# Antibody Recognition of the Replication Factor C BRCT Domain

The target is the BRCT domain of replication factor C subunit 1 from Saccharomyces cerevisiae.

Target sequence: GKPNCLLGLTIVFTGVLPTLERGASEALAKRYGARVTKSISSKTSVVVLGDEAGPKKLEKIKQLKIKAIDEEGFKQLIAGMPAEGGDGEAA

Starting antibody Fv: VH: QVQLVQSGAEVKKPGASVKVSCKASGYTFTDYQINWVRQAPRQGLEWMGMIVIEEGRARYAQKFKDRVTMTRDTSTSTVYMELSSLRSEDTAVYYCARTSAGESSRGDLDYWGQGTLVTVSS VL: DIVMTQTPLSLSVTPGQPASISCRSSESLSYISGYNYLYWYLHKPGQPPQLLIYLASNRASGVPDRFSGSGSGTDFTLKISRVEAEDVGVYYCMQNLLLRYTFGGGTKVEIK

All structures and binding effects described here are computed predictions, and none has been measured.

## The CDR3 loops and CDR-L1

In round 1, H:S104G/H:S105N is expected to make no difference. (H: and L: mark the heavy and light chains, each numbered sequentially; target residues have no prefix.) Neither the starting antibody nor this CDR-H3 variant can be placed reliably on the target, so the start remains the running best.

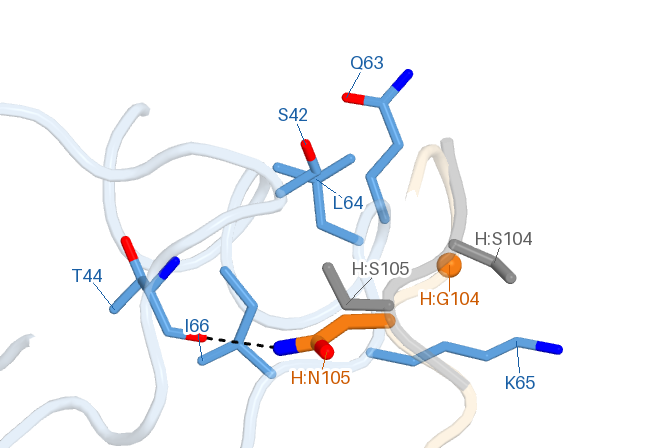
H:S104G/H:S105N is shown with old side chains in gray, new ones in orange, and target Ser42, Thr44 and Gln63 to Ile66 in blue. These views use one predicted model apiece and draw its polar contacts as dashes; some don't hold up in repeat predictions, and the text doesn't count them.

Round 2 tries L:N96T, which is expected neither to help nor to hurt. Exchanging an amide for a branched hydroxyl side chain in CDR-L3 leaves the binding mode unresolved.

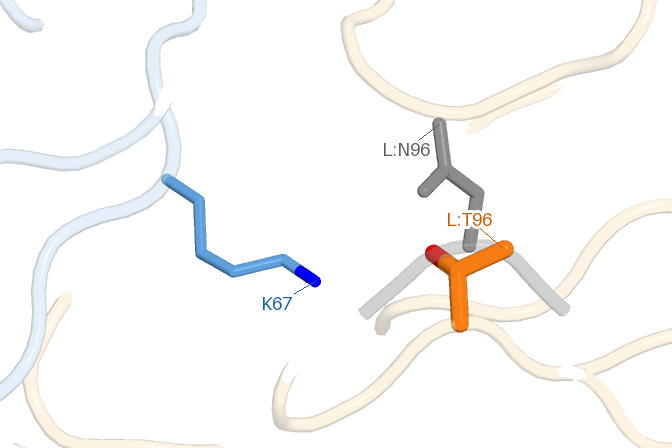
L:N96T appears beside target Lys67.

No change is expected from L:E27L/L:I32F in round 3. CDR-L1 loses a charge and gains hydrophobic bulk, yet no credible complex emerges.

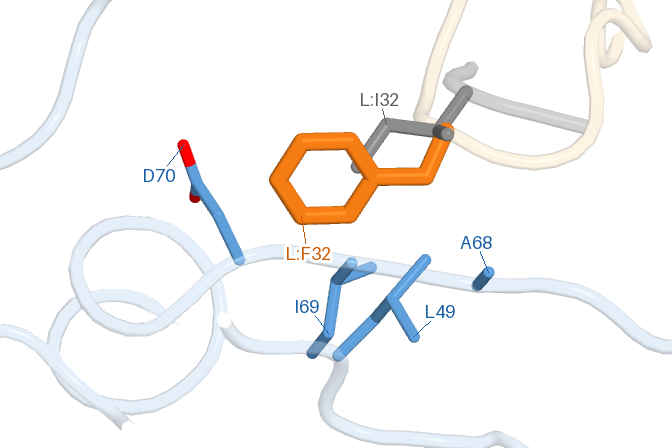
L:I32F is drawn with target Leu49, Ala68, Ile69 and Asp70.

Round 4, L:Y31V/L:R100H, is likewise predicted to be neutral. With smaller side chains in CDR-L1 and CDR-L3, the placement is still too uncertain to assign contacts.

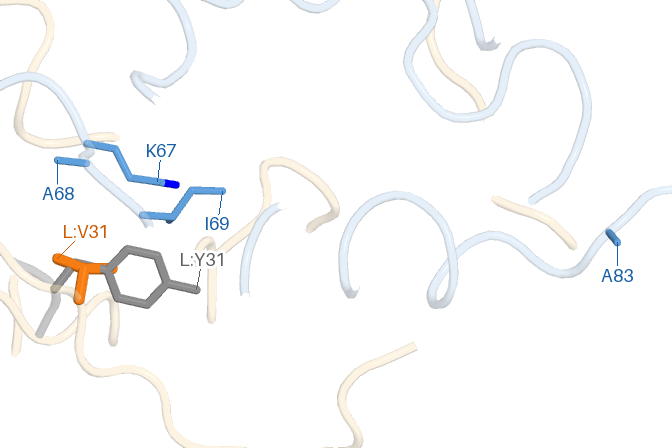
L:Y31V is shown with target Lys67, Ala68, Ile69 and Ala83.

In round 5, H:D31S/H:E103N is expected to leave matters as they are. Removing negative charge from CDR-H1 and CDR-H3 does not settle the antibody on a site, and the starting design is kept.

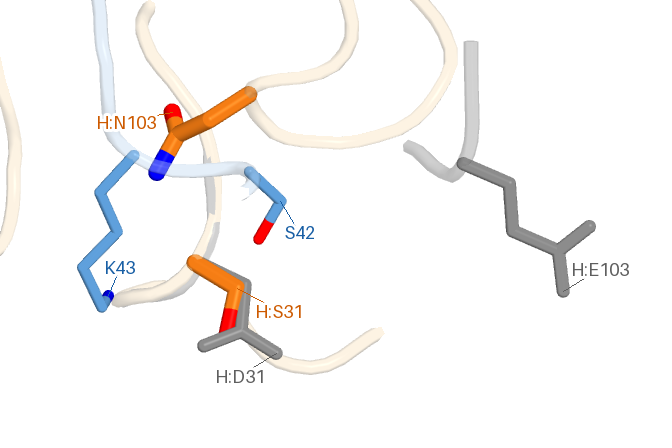
H:D31S/H:E103N appears with target Ser42 and Lys43, the old binder superposed on the new pose.

Round 6 introduces L:I32L/L:L97F, which is expected to help and becomes the running best. A defined interface now appears. L:Leu32 in CDR-L1 lies against Ala68, Ile69 and Asp70 and forms a main-chain hydrogen bond with Ala68, while L:Phe97 in CDR-L3 meets the helical residue Leu77. Both side chains can bury nonpolar target surface, although this round cannot separate their contributions.

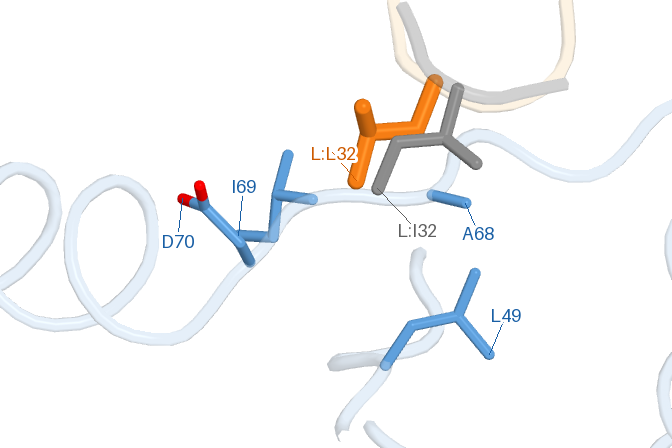
L:I32L is drawn with target Leu49 and Ala68 to Asp70.

## The target loops around Leu7 and Lys67

In round 7, H:R59F/H:G102E/L:Y37Q/L:L98D is expected to hurt greatly. In the running best, H:Arg59 hydrogen-bonds to the Leu7 backbone, L:Tyr37 to the backbone of Lys65 and Lys67, and L:Leu98 sits among Leu9, Val46, Lys67 and Leu77. H:Gly102 only grazes Ser42. The variant has no dependable placement. A carboxylate in the largely nonpolar surroundings of L:Leu98 is a plausible cause, but the other substitutions may share the blame.

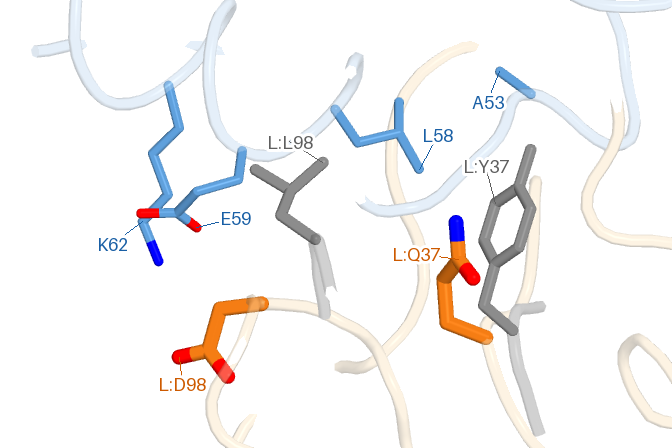
L:Y37Q/L:L98D is shown with target Ala53, Leu58, Glu59 and Lys62, the old binder overlaid on the new pose.

H:R57Q/L:Y35K, in round 8, is also expected to hurt badly. Beforehand, H:Arg57 hydrogen-bonds to Asn4 and rests on Leu7, while L:Tyr35 bonds to the Lys62 backbone and lies against Lys65. Afterwards the binding mode is again unresolved. One possible reason is that the new lysine is repelled by this lysine-rich stretch of the target.

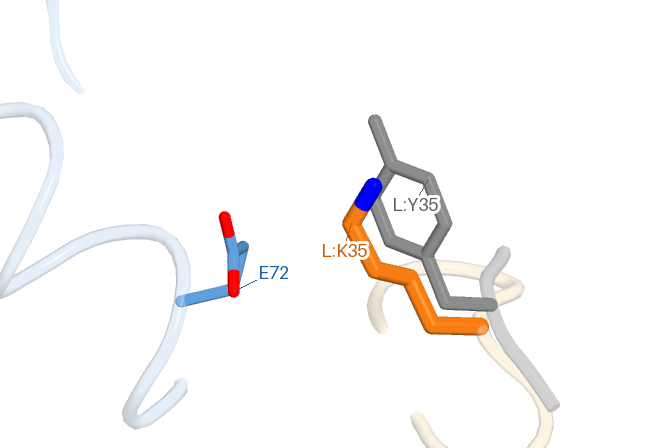
L:Y35K appears with target Glu72, the old binder superposed on the new pose.

Round 9 combines H:E103G/H:S104G/L:Y31D/L:Y37W and is expected to help greatly, so all four substitutions are carried forward. L:Tyr31 rested on Lys67; L:Asp31 keeps that contact, reaches Ala68 and hydrogen-bonds to its backbone. An acidic residue may suit these positively charged surroundings. L:Trp37 stays against Lys67 but gives up the tyrosine's hydrogen bonds. The heavy-chain positions make little contact before or after, so any benefit from the glycines may lie in loop flexibility.

The pose also shifts. L:Leu32 reaches Leu49, and the backbones of L:Ser33 and L:Phe97 bond to Lys62 and Lys67 respectively, while L:Phe97 leaves Leu77 and L:Leu98 leaves Leu9. The gain cannot be assigned to any one substitution.

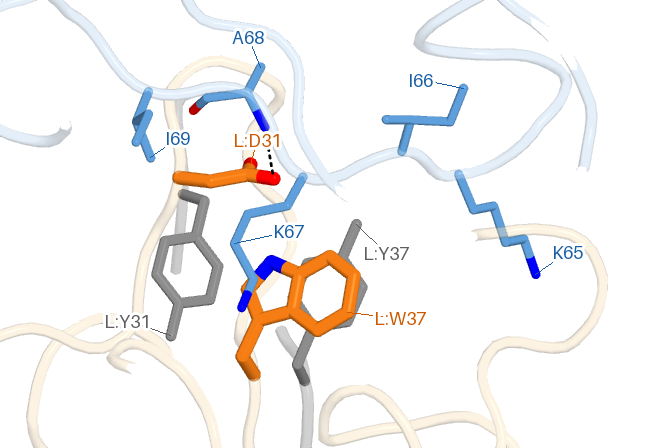
L:Y31D/L:Y37W is drawn with target Lys65 to Ile69.

## The Ile61 helix and the heavy-chain loops

Little change is expected from H:R57L/H:G102T/H:G104I/L:S33Y in round 10. L:Tyr33 exchanges the serine's Lys62 bond for one to the Leu58 backbone and covers Leu58, Ile61 and Ala68. H:Ile104 finds Leu9 and Ser45, H:Thr102 stays peripheral, and H:Leu57 keeps Leu7 but loses the Asn4 bond. As the antibody shifts, the hydrogen bonds of L:Tyr35 and L:Phe97 disappear too. Gains and losses may cancel, and the round 9 design stays.

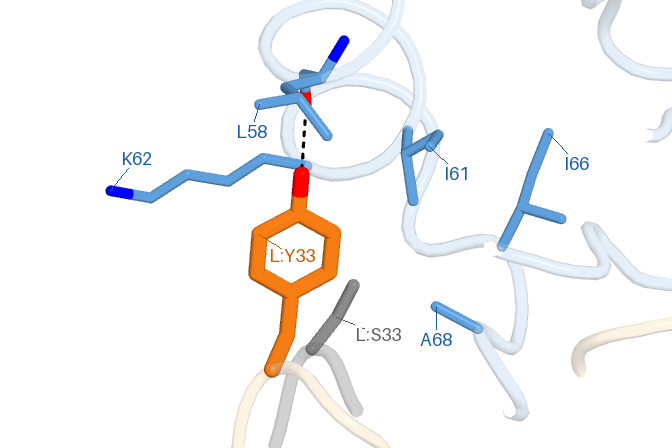
L:S33Y is shown with target Leu58, Ile61, Lys62, Ile66 and Ala68.

Round 11, H:G102Q/H:R106Y/L:S33F/L:R100F, is predicted to be about neutral and is not kept. L:Phe33 spreads over Leu49, Ile61, Lys62 and Ala68, and L:Phe100 meets Met81, Pro82 and Glu89 where the arginine touched Gly80. H:Gln102 and H:Tyr106, at previously little-engaged positions, bond to the backbones of Leu64 and Gln63. However, the shifted pose loses the hydrogen bonds of H:Arg57 and L:Tyr35. Once again, a set that adds aromatic contact brings no net predicted benefit.

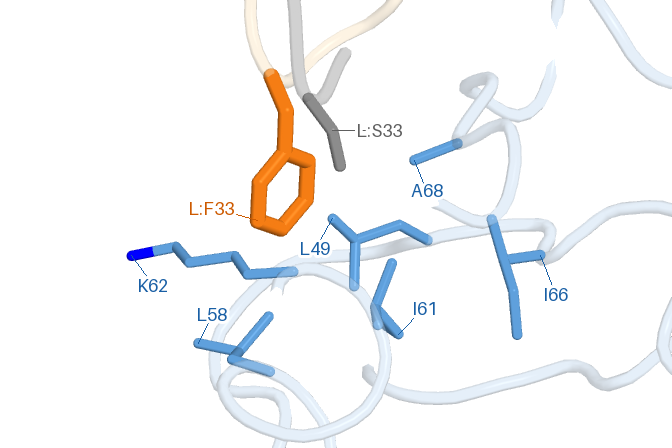
L:S33F appears with target Leu49, Leu58, Ile61, Lys62, Ile66 and Ala68.

In round 12, H:E55L/H:R57E/H:S100N/H:G102E is expected to make little difference, leaving the running best in place. H:Leu55 settles on Leu7, which the glutamate only brushed, and H:Glu57 keeps Leu7 without bonding to Asn4. H:Asn100 and H:Glu102 make no lasting contact. Since position H:57 accepts both leucine and glutamate, suspicion for round 8 falls more on L:Y35K, although the backgrounds differ.

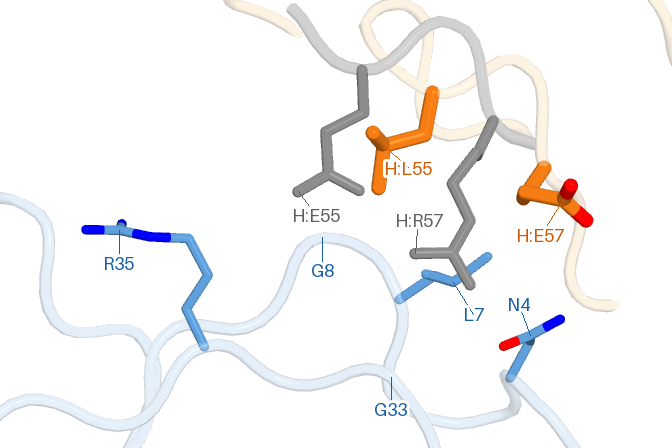
H:E55L/H:R57E is drawn with target Asn4, Leu7, Gly8, Gly33 and Arg35.

## The light chain at Leu9, Leu77 and Ala68

Round 13 makes the single substitution L:L99P, which is expected to help greatly and joins the running best. L:Leu99 touched Leu6, Leu9 and Leu77; the proline retains only Leu9 and Leu77, while H:Ser105 gains contact with Lys65. These contacts hardly explain so large an effect. Proline restricts the backbone and may hold CDR-L3 in a shape that fits this hydrophobic patch.

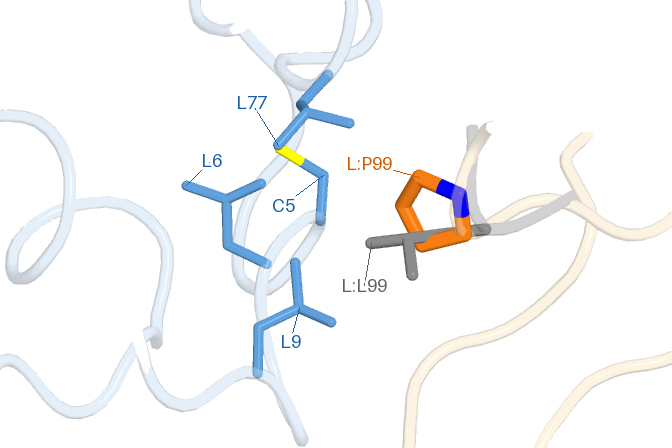
L:L99P is shown with target Cys5, Leu6, Leu9 and Leu77.

The reversion L:L32I in round 14 is expected to have little effect and is not adopted. Isoleucine preserves the leucine's contacts with Leu49, Ala68, Ile69 and Asp70, including the main-chain bond. Elsewhere, H:Gly103 gains backbone bonds to Ser42 and Thr44 as H:Ser105 leaves Lys65. The equivalence of the two isomers suggests that L:L97F matters more in round 6, though the surrounding design has since changed.

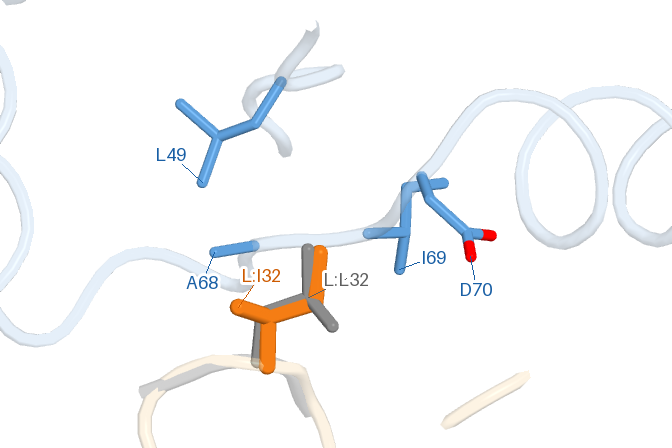
L:L32I appears with target Leu49, Ala68, Ile69 and Asp70.

Round 15, H:A101L/L:D31V, is expected to hurt severely. L:Val31 still touches Lys67 but loses the aspartate's packing and hydrogen bond at Ala68. H:Leu101 presses on Lys43, which the alanine only skimmed, and the pose moves, separating L:Leu32 from Leu49. Loss of the polar contact, added bulk in CDR-H3, or both could be responsible.

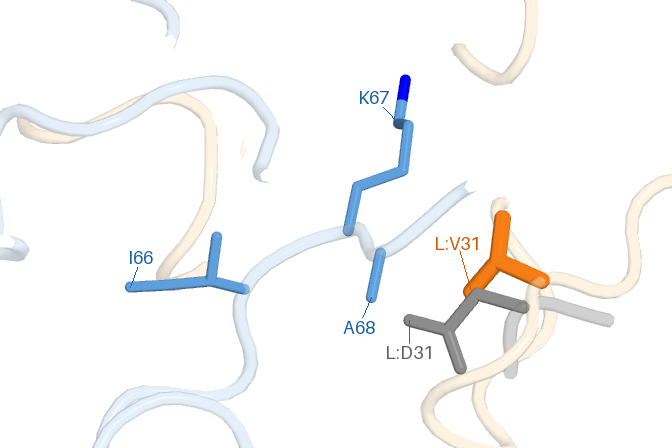
L:D31V is drawn with target Ile66, Lys67 and Ala68.

## CDR-H2 and the target's N-terminal loop

In round 16, H:V52F/H:R59V is expected to hurt greatly. H:Arg59 lay against Cys5 and Leu7 and bonded to the Leu7 backbone, whereas the short, nonpolar valine scarcely reaches the target. Position H:52 moves from Leu7 to Gly8 and Leu9 as it grows. The shifted antibody gains a salt bridge between H:Glu54 and Lys43, but L:Asp31 no longer rests on Lys67.

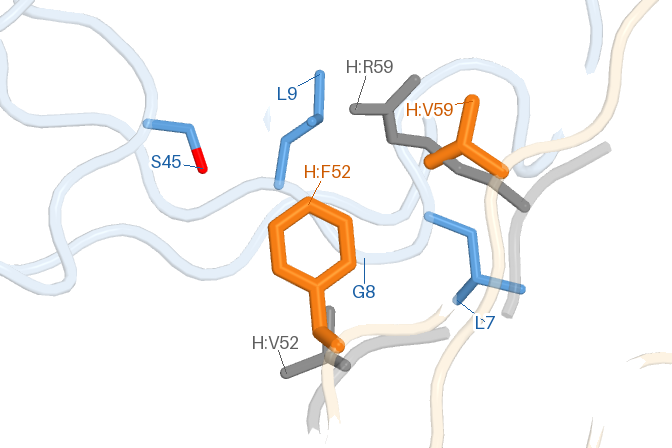
H:V52F/H:R59V is shown with target Leu7, Gly8, Leu9 and Ser45, the old binder overlaid on the new pose.

Round 17 tests H:R59V/L:L98H, which is expected to hurt. Valine again forfeits the Leu7 backbone bond, and L:His98 only brushes Lys67 and Leu77 where leucine sat against the latter. A salt bridge from H:Arg57 to Asp87 in the altered pose does not appear to compensate. Every variant replacing H:Arg59 fares worse, which suggests that its reach and hydrogen bonding matter, although it is never changed alone.

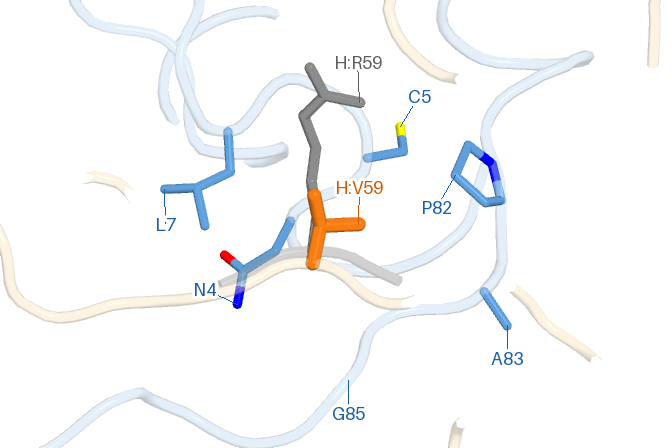
H:R59V appears with target Asn4, Cys5, Leu7, Pro82, Ala83 and Gly85.

## The interface as a whole

The best design overall comes from round 13 and carries H:E103G/H:S104G and L:Y31D/L:I32L/L:Y37W/L:L97F/L:L99P. Together these are expected to help greatly relative to the start, and the interface is modelled with confidence.

Final sequence: VH: QVQLVQSGAEVKKPGASVKVSCKASGYTFTDYQINWVRQAPRQGLEWMGMIVIEEGRARYAQKFKDRVTMTRDTSTSTVYMELSSLRSEDTAVYYCARTSAGGGSRGDLDYWGQGTLVTVSS VL: DIVMTQTPLSLSVTPGQPASISCRSSESLSDLSGYNWLYWYLHKPGQPPQLLIYLASNRASGVPDRFSGSGSGTDFTLKISRVEAEDVGVYYCMQNFLPRYTFGGGTKVEIK

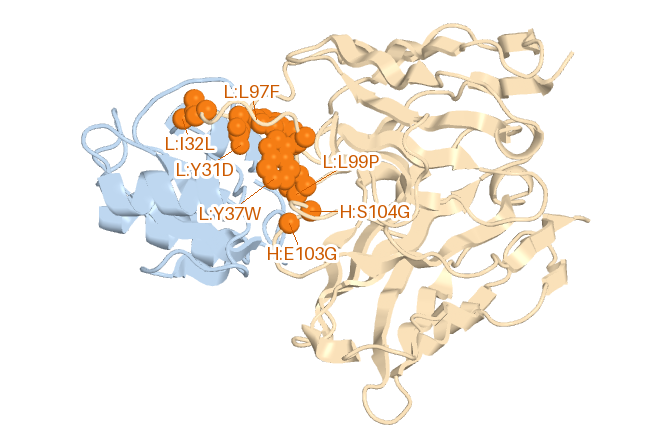
The final complex is shown with the target in pale blue, the binder in pale orange and side chains that differ from the start as orange spheres.

The predictions favor a light chain that follows the target from Lys65 to Asp70 and hydrogen-bonds to its backbone. The preferred set has aspartate at L:31 beside Lys67 and Ala68, leucine or isoleucine at L:32, and the aromatic L:Tyr35, L:Trp37 and L:Phe97 against the lysines and isoleucines of this stretch. The patch at Leu9 and Leu77 suits nonpolar L:Leu98 and L:Pro99, the proline being the only gain traced to a single substitution. On the heavy chain, the predictions favor H:Val52 and the long hydrogen-bond donor H:Arg59 at Leu7, with small residues sufficing at H:101 to H:104. Positions H:57, H:102 and L:33 appear more permissive.

The predictions argue against aspartate or histidine at L:98, lysine at L:35, glutamine at L:37, valine at L:31, added bulk at H:52 or H:101, and hydrophobic replacements for H:Arg59, though each warning rests on combined substitutions. Overall, they favor preserving the contacts around Ala68 and Leu7 over enlarging the interface at its edges.